The target is the acyl carrier protein of Phaeodactylum tricornutum.

Target sequence: MKDNFTRLQSIVGKQLGIDPSKVKLESDFGRELGADSLDVVELVMAIEDEFEVNIEDQSASQIATVQDVLNYLERN

Starting nanobody sequence, numbered sequentially: QLQLVESGGGLVQAGGSLRLSCTASGSAYRMGWFRQGPGKEREFVAVINVRKGKTYYVDSVKGRFTISRDNAKNTLYLQMNSLKSEDTAVYYCAATQRPLEPYSYWGKGTRVTVSS

This is the structural model for those sequences.
């Protein structure tokens, strides 16, 4: 199976219409990748479905970068 | 293809309530309510993951609006409480049948006018 980072690159790339290889660990969803509020909701939903997790609003508010998502997945 | 029909819009005083309905002709992966106010771009209001039932809201409506779904009737609802003049808009039901796909199925909209 692909590692979690590769899986995240695919999800983010598809949602935001960008090449997955351009998605880096330090990439900020809003500032660098241009995600709007709906994009963030859709990304959270897709991540929850892909990794079978539930990201509560408080945890979601702490997430700004791809690395933050990976850190969340390691703890949950 | 998937067809969506909204109802329930109308004129209501500020502080009042309305319930919008959207009947779908088939299954969806994700459904939601969007709105377009006078002179504004369309914005999302609330979205539901149909399978899990988890709901997501734009901040300006949290605590006032509730999205829900009746699976037996293929009907999506938006309960709108504590309405403000800023909530005046045409409200659209929208759906997609696949993850990470754009909302490609849209209703014709139902108008909500909130008077002060």
């Amino acid at each position: 199976m692909k590692d979690n980072f590769t899986r995240l690159q695919s999800i983010v790339g598809k949602q935001l219409g960008i090449d997955p290889s351009k998605v880096k660990l330090e990439s900020d969803f809003g500032r660098e990748l241009g995600a709007d509020s709906l994009d963030v909701v859709e990304l959270v939903m897709a991540i929850e479905d892909e990794f079978e997790v539930n990201i509560e609003d408080q945890s979601a508010s702490q997430i700004a970068t791809v690395q933050d998502v990976l850190n969340y997945l390691e703890r949950n | 293809q998937l067809q969506l029909v909204e109802s329930g819009g109308g004129l209501v005083q500020a502080g009042g309530s309305l319930r919008l309905s959207c009947t779908a002709s088939g299954s969806a992966y994700r459904m939601g309510w969007f709105r377009q106010g006078p002179g504004k771009e369309r914005e999302f209001v609330a979205v539901i993951n149909v399978r899990k039932g988890k709901t997501y809201y734009v901040d300006s409506v949290k605590g006032r609006f509730t999205i829900s779904r009746d699976n037996a009737k293929n009907t999506l609802y938006l309960q709108m409480n504590s309405l403000k003049s800023e909530d005046t808009a045409v409200y659209y039901c929208a759906a997609t049948q696949r993850p990470l796909e754009p909302y490609s199925y849209w209703g014709k909209g139902t108008r909500v006018t909130v008077s002060s």

Every structure and binding effect described here is predicted by computation, not measured.

## Mutant 1: position 54

Changing the binder's lysine 54 to asparagine ranks worse than the parent sequence. Lysine packs against target Glu48, forms a salt bridge with it, and hydrogen bonds to target Asn54 and the Ile55 backbone. The shorter, neutral asparagine manages only a hydrogen bond to Glu48, suggesting that reach and charge matter.

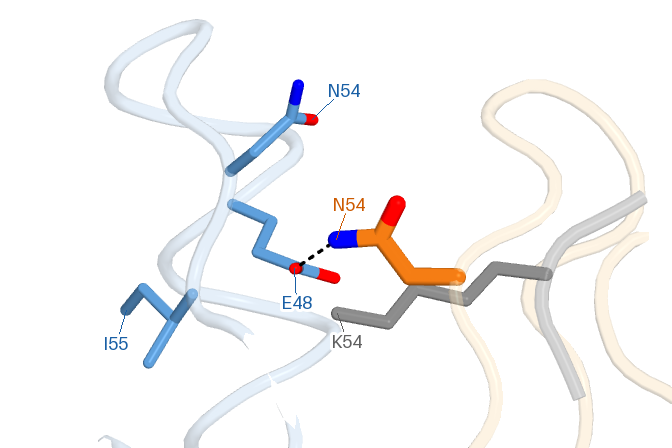
Lysine 54 to asparagine, with the old side chain gray, the new one orange, and target Glu48, Asn54 and Ile55 blue. Here and below, any dashes link polar atoms that lie close in one sampled model; the discussion ignores those that don't recur across predictions.

## Mutant 2: position 30

Arginine 30 to leucine ranks far worse. Arginine lies against target Glu42 and Met45 and pairs with the glutamate's charge. Leucine cannot form that salt bridge, which may be why the mutant has no reliable pose.

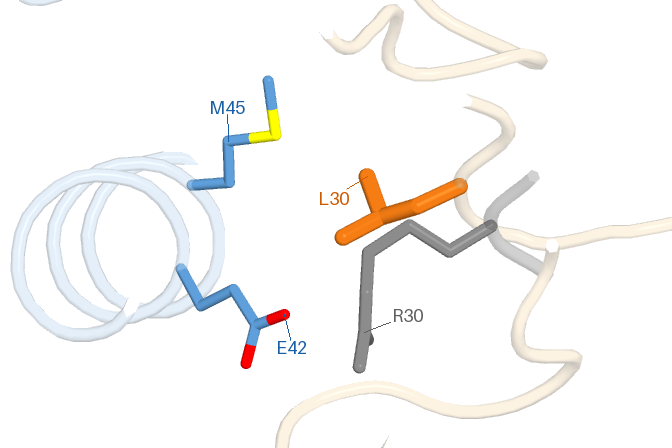
Arginine 30 to leucine, beside target Glu42 and Met45.

## Mutant 3: position 100

Leucine 100 to isoleucine ranks worse. Leucine nestles among target Ile11, Lys14, Gln15 and Ala46, all on helices. Isoleucine, similarly hydrophobic but branched nearer the backbone, loses Ile11.

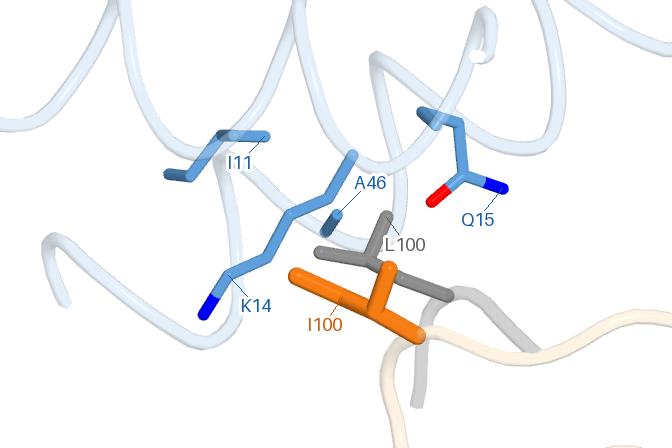
Leucine 100 to isoleucine, among target Ile11, Lys14, Gln15 and Ala46.

## Mutant 4: position 100

With leucine 100 to tryptophan, the design also ranks worse. The large ring reaches target Ile11, Lys14 and Gln15 but gives up Ala46. This patch seems to select for shape as well as hydrophobicity.

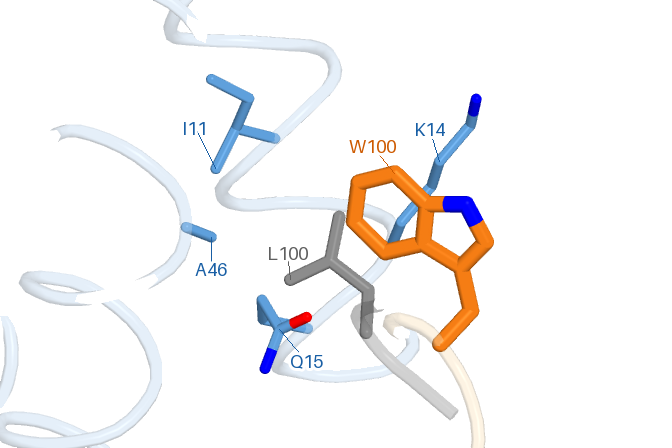
Leucine 100 to tryptophan, among target Ile11, Lys14, Gln15 and Ala46.

## Mutant 5: position 56

Tyrosine 56 to threonine ranks far worse. Tyrosine covers target Val41 and Met45 and hydrogen bonds to Glu48. Threonine also has a hydroxyl but is probably too short for either job, and the binder's placement becomes uncertain.

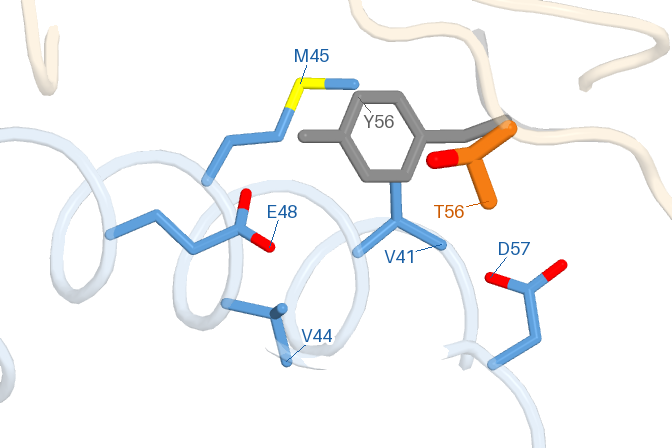
Tyrosine 56 to threonine, near target Val41, Met45 and Glu48.

## Mutant 6: positions 29, 56 and 100

Together, tyrosine 29 to arginine, tyrosine 56 to phenylalanine and leucine 100 to aspartate rank far worse. The parent's tyrosines hydrogen bond to target Asp49 and Glu48, respectively. Both hydroxyls disappear, and a charge replaces a well-packed leucine. No dependable pose emerges, and the three effects cannot be separated.

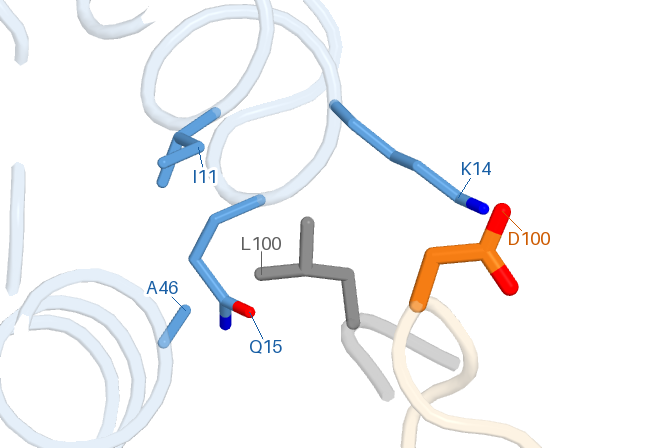
Leucine 100 to aspartate, laid onto the parent's pose near target Ile11, Lys14, Gln15 and Ala46.

## Mutant 7: positions 29 and 56

Pairing tyrosine 29 to lysine with tyrosine 56 to isoleucine ranks far worse. The same hydrogen-bonding rings are removed, and the complex cannot be modelled with confidence. Losing binder Tyr56 could suffice, judging from mutant 5, but position 29 may contribute.

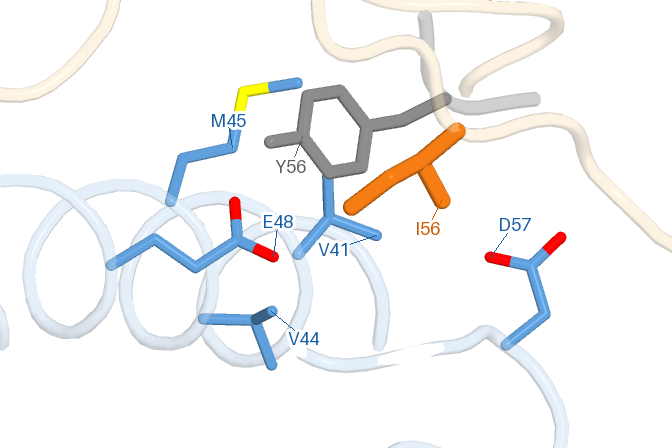
Tyrosine 56 to isoleucine, near target Val41, Met45 and Glu48.

## Mutant 8: positions 30 and 52

Arginine 30 to lysine with lysine 52 to arginine ranks better and becomes the parent sequence. Lys30 preserves the packing on target Glu42 and Met45 and the Glu42 salt bridge. Binder Lys52 bonded to target Asp49 and the Glu48 backbone. Arg52 keeps the Asp49 salt bridge, packs against Glu48, and extends into a target loop to pair with Glu52 and hydrogen bond to the Val53 backbone.

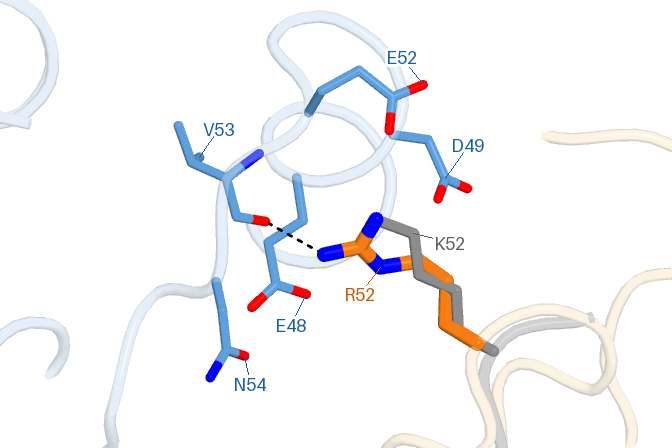
Lysine 52 to arginine, with target Glu48, Asp49, Glu52 and Val53.

## Mutant 9: position 52

Reverting arginine 52 to lysine ranks about the same, so the parent keeps Arg52. Lysine retains the salt bridge to target Asp49 but drops the loop contacts. Those appear dispensable, which points to binder Lys30 as the likelier source of the previous gain.

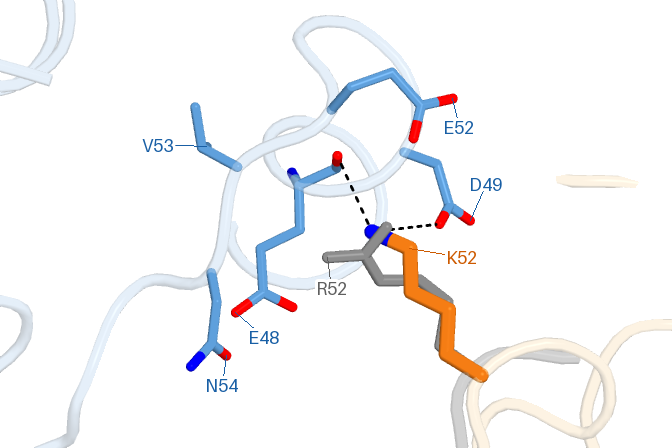
Arginine 52 to lysine, with target Glu48, Asp49, Glu52 and Val53.

## Mutant 10: positions 51, 98 and 99

Arginine 51 to lysine, arginine 98 to glutamate and proline 99 to leucine jointly rank better, and all are carried forward. Position 51 loses its salt bridge to target Asp49, and position 98 has no stable contact before or after. Unlike proline, Leu99 settles against target Met45, Ala46 and Asp49. This packing plausibly helps, though it is not tested alone.

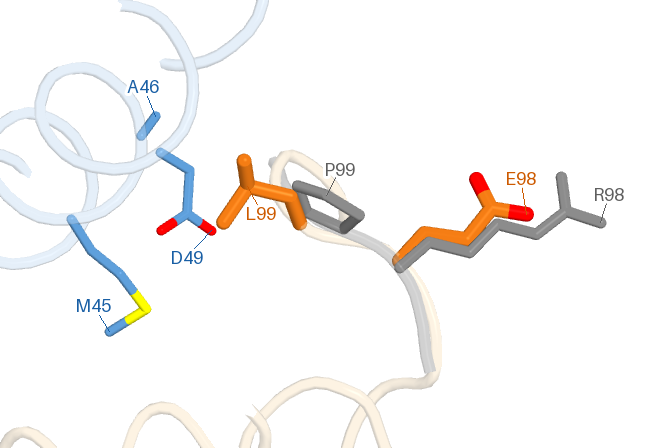
Proline 99 to leucine and arginine 98 to glutamate, with target Met45, Ala46 and Asp49.

## Mutant 11: positions 99, 101 and 103

The combination of leucine 99 to valine, glutamate 101 to alanine and tyrosine 103 to isoleucine ranks far worse. Valine only grazes target Asp49, alanine forfeits a salt bridge to target Lys14, and isoleucine loses tyrosine's hydrogen bond and close packing with target Glu42. Binder Leu100 also slips off target Ala46. Any of these losses could matter.

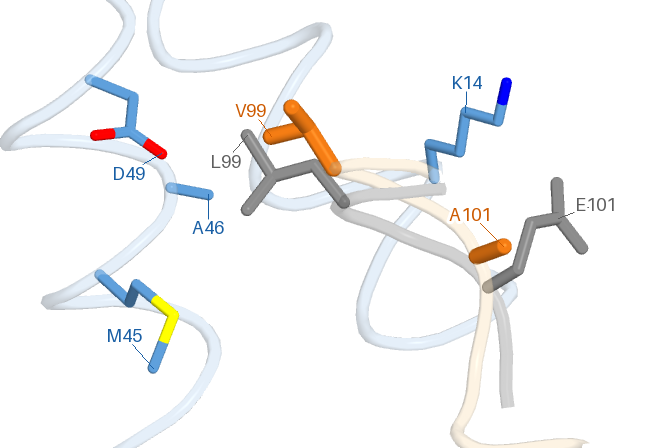
Leucine 99 to valine and glutamate 101 to alanine, with target Lys14, Met45, Ala46 and Asp49.

## Mutant 12: positions 49 and 52

Asparagine 49 to aspartate plus arginine 52 to glutamine ranks far worse. Binder Asn49 rests on target Met45 and hydrogen bonds to target Asp49. The new aspartate merely brushes Met45, Gln52 makes no lasting contact, and binder Tyr29 loses its hydrogen bond. Adding a negative charge while removing a positive one probably suits this acidic surface poorly.

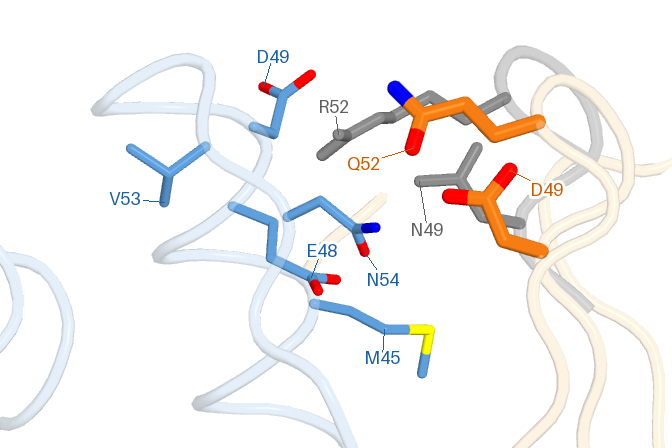
Arginine 52 to glutamine and asparagine 49 to aspartate, facing target Met45, Glu48 and Asp49.

## Mutant 13: positions 29, 56 and 99

A mutant carrying tyrosine 29 to phenylalanine, tyrosine 56 to arginine and leucine 99 to isoleucine ranks far worse. Arg56 gains salt bridges to target Glu48 and Asp57. However, binder positions 30, 49, 56 and 99 all stop packing against target Met45, and positions 29 and 49 lose their hydrogen bonds to target Asp49. The new charge pairs apparently cannot compensate.

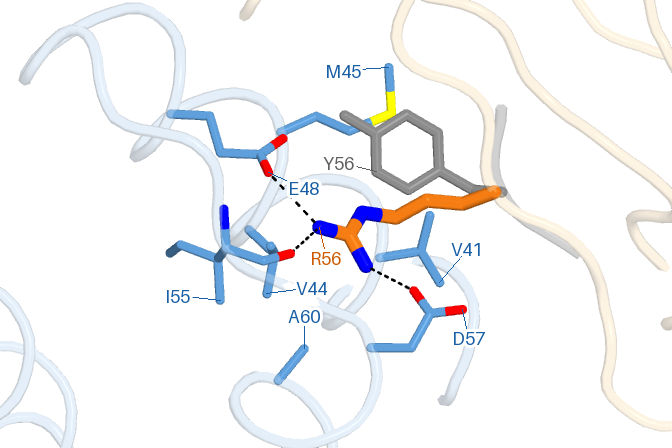
Tyrosine 56 to arginine, with target Val41, Met45, Glu48 and Asp57.

## Mutant 14: positions 49 and 103

Asparagine 49 to lysine with tyrosine 103 to histidine ranks far worse. The original residues hydrogen bond to target Asp49 and Glu42, respectively. Lysine might seem suited to an acidic neighbourhood, but no trustworthy pose is found, and either substitution could be responsible.

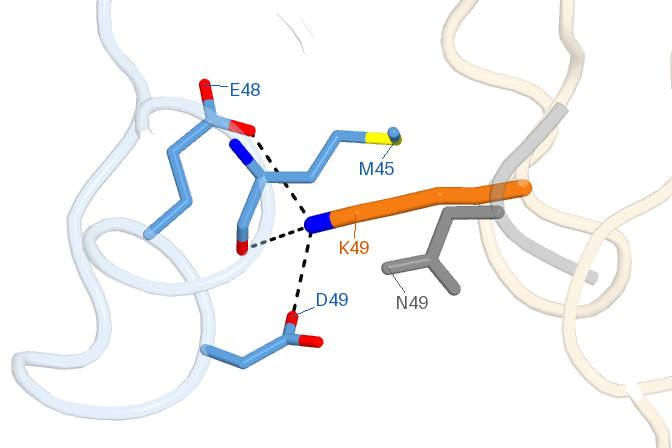
Asparagine 49 to lysine, near target Met45, Glu48 and Asp49.

## Mutant 15: position 30

On its own, lysine 30 to asparagine ranks far worse. Asparagine still touches target Met45 but loses Glu42, while binder Asn49 loses its contacts and binder Phe44 leaves target Ser37. Alongside mutant 2, this suggests that position 30 needs a long, positive side chain.

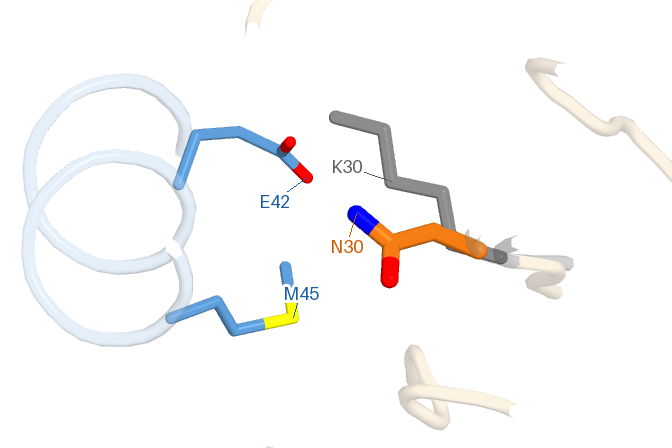
Lysine 30 to asparagine, beside target Glu42 and Met45.

## Mutant 16: position 96

Threonine 96 to alanine ranks better and joins the parent sequence. Neither residue steadily touches the target. Elsewhere, binder Tyr29 loses its hydrogen bond to target Asp49, and binder Leu99 leaves target Ala46. The contacts do not explain this gain.

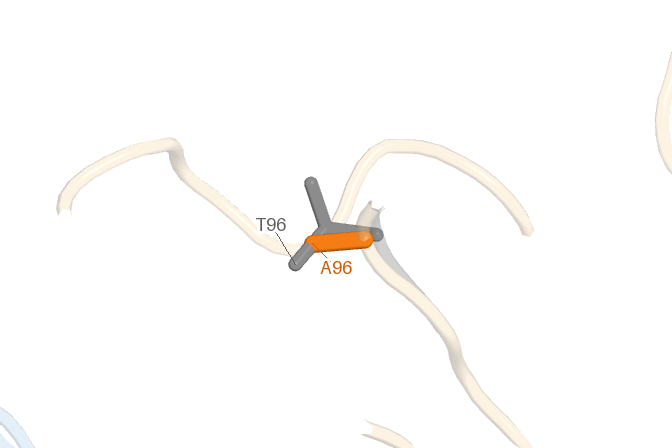
Threonine 96 to alanine, with no target residue close enough to draw.

## Mutant 17: position 54

Lysine 54 to arginine leaves the ranking essentially unchanged, and lysine stays. Arginine keeps the salt bridge to target Glu48 and the hydrogen bond to the Ile55 backbone, so either long, basic residue seems to serve.

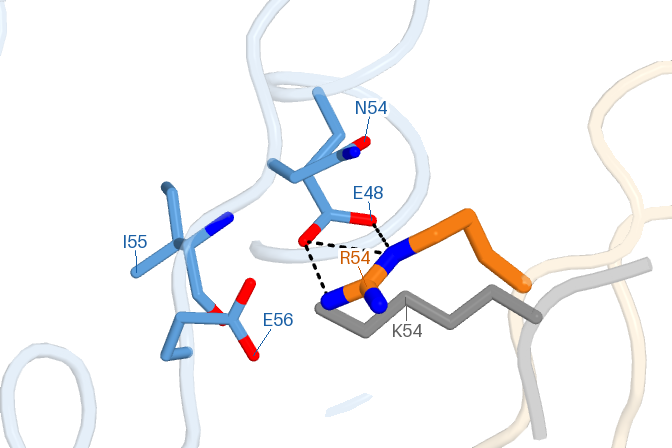
Lysine 54 to arginine, with target Glu48, Asn54 and Ile55.

## Mutant 18: positions 47, 49 and 56

Combining valine 47 to tyrosine, asparagine 49 to serine and tyrosine 56 to tryptophan ranks far worse. Tyr47 packs against target Glu42 and Met45, which valine only skimmed. But serine loses the hydrogen bond to target Asp49, tryptophan holds only target Val41, and binder Tyr103 no longer hydrogen bonds to Glu42. The added bulk may disturb neighbouring contacts.

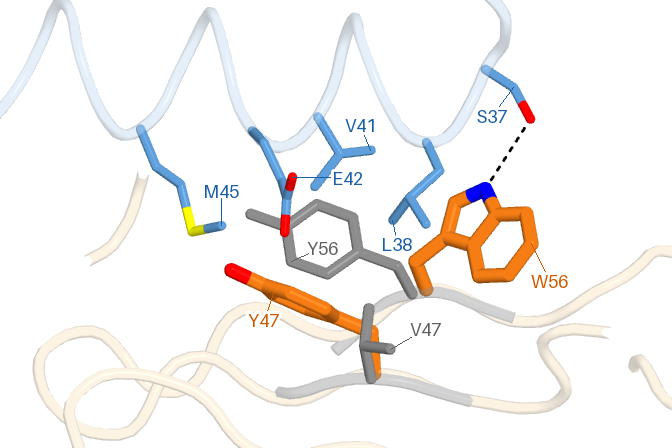
Tyrosine 56 to tryptophan and valine 47 to tyrosine, with the old binder laid onto the new pose near target Val41, Glu42 and Met45.

## What the predictions favor

Mutant 16 is the best design and ranks far better than the start. It carries Lys30, Lys51, Arg52, Ala96, Glu98 and Leu99, and its interface is confidently predicted.

Final sequence: QLQLVESGGGLVQAGGSLRLSCTASGSAYKMGWFRQGPGKEREFVAVINVKRGKTYYVDSVKGRFTISRDNAKNTLYLQMNSLKSEDTAVYYCAAAQELLEPYSYWGKGTRVTVSS

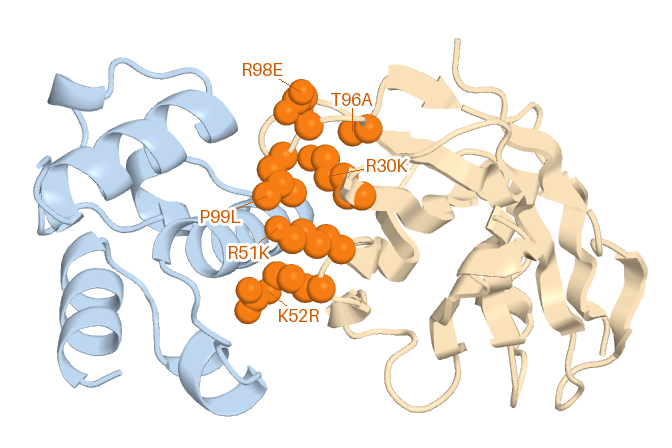
The final complex, with the target pale blue, the binder pale orange and side chains that differ from the start as orange spheres.

The predictions favor a binder that covers the target's hydrophobic helical surface and pairs with the acids alongside it. Binder Phe34 and Phe44, never varied, cover target Leu38, while binder Lys30, Asn49, Tyr56 and Leu99 surround target Met45. Positions 30 and 54 do best with long, positive side chains for target Glu42 and Glu48, and position 52 accepts lysine or arginine.

Tyrosine is preferred at 56, where it both packs and hydrogen bonds, and leucine fits best at 100. Binder Asn49, Glu101 and Tyr103 supply polar partners for target Asp49, Lys14 and Glu42, although they are tested only in combinations.

The predictions argue against neutralizing positions 30 or 54, replacing Tyr56, reshaping Leu100, placing negative charge beside target Asp49, or trading the packing around target Met45 for extra salt bridges.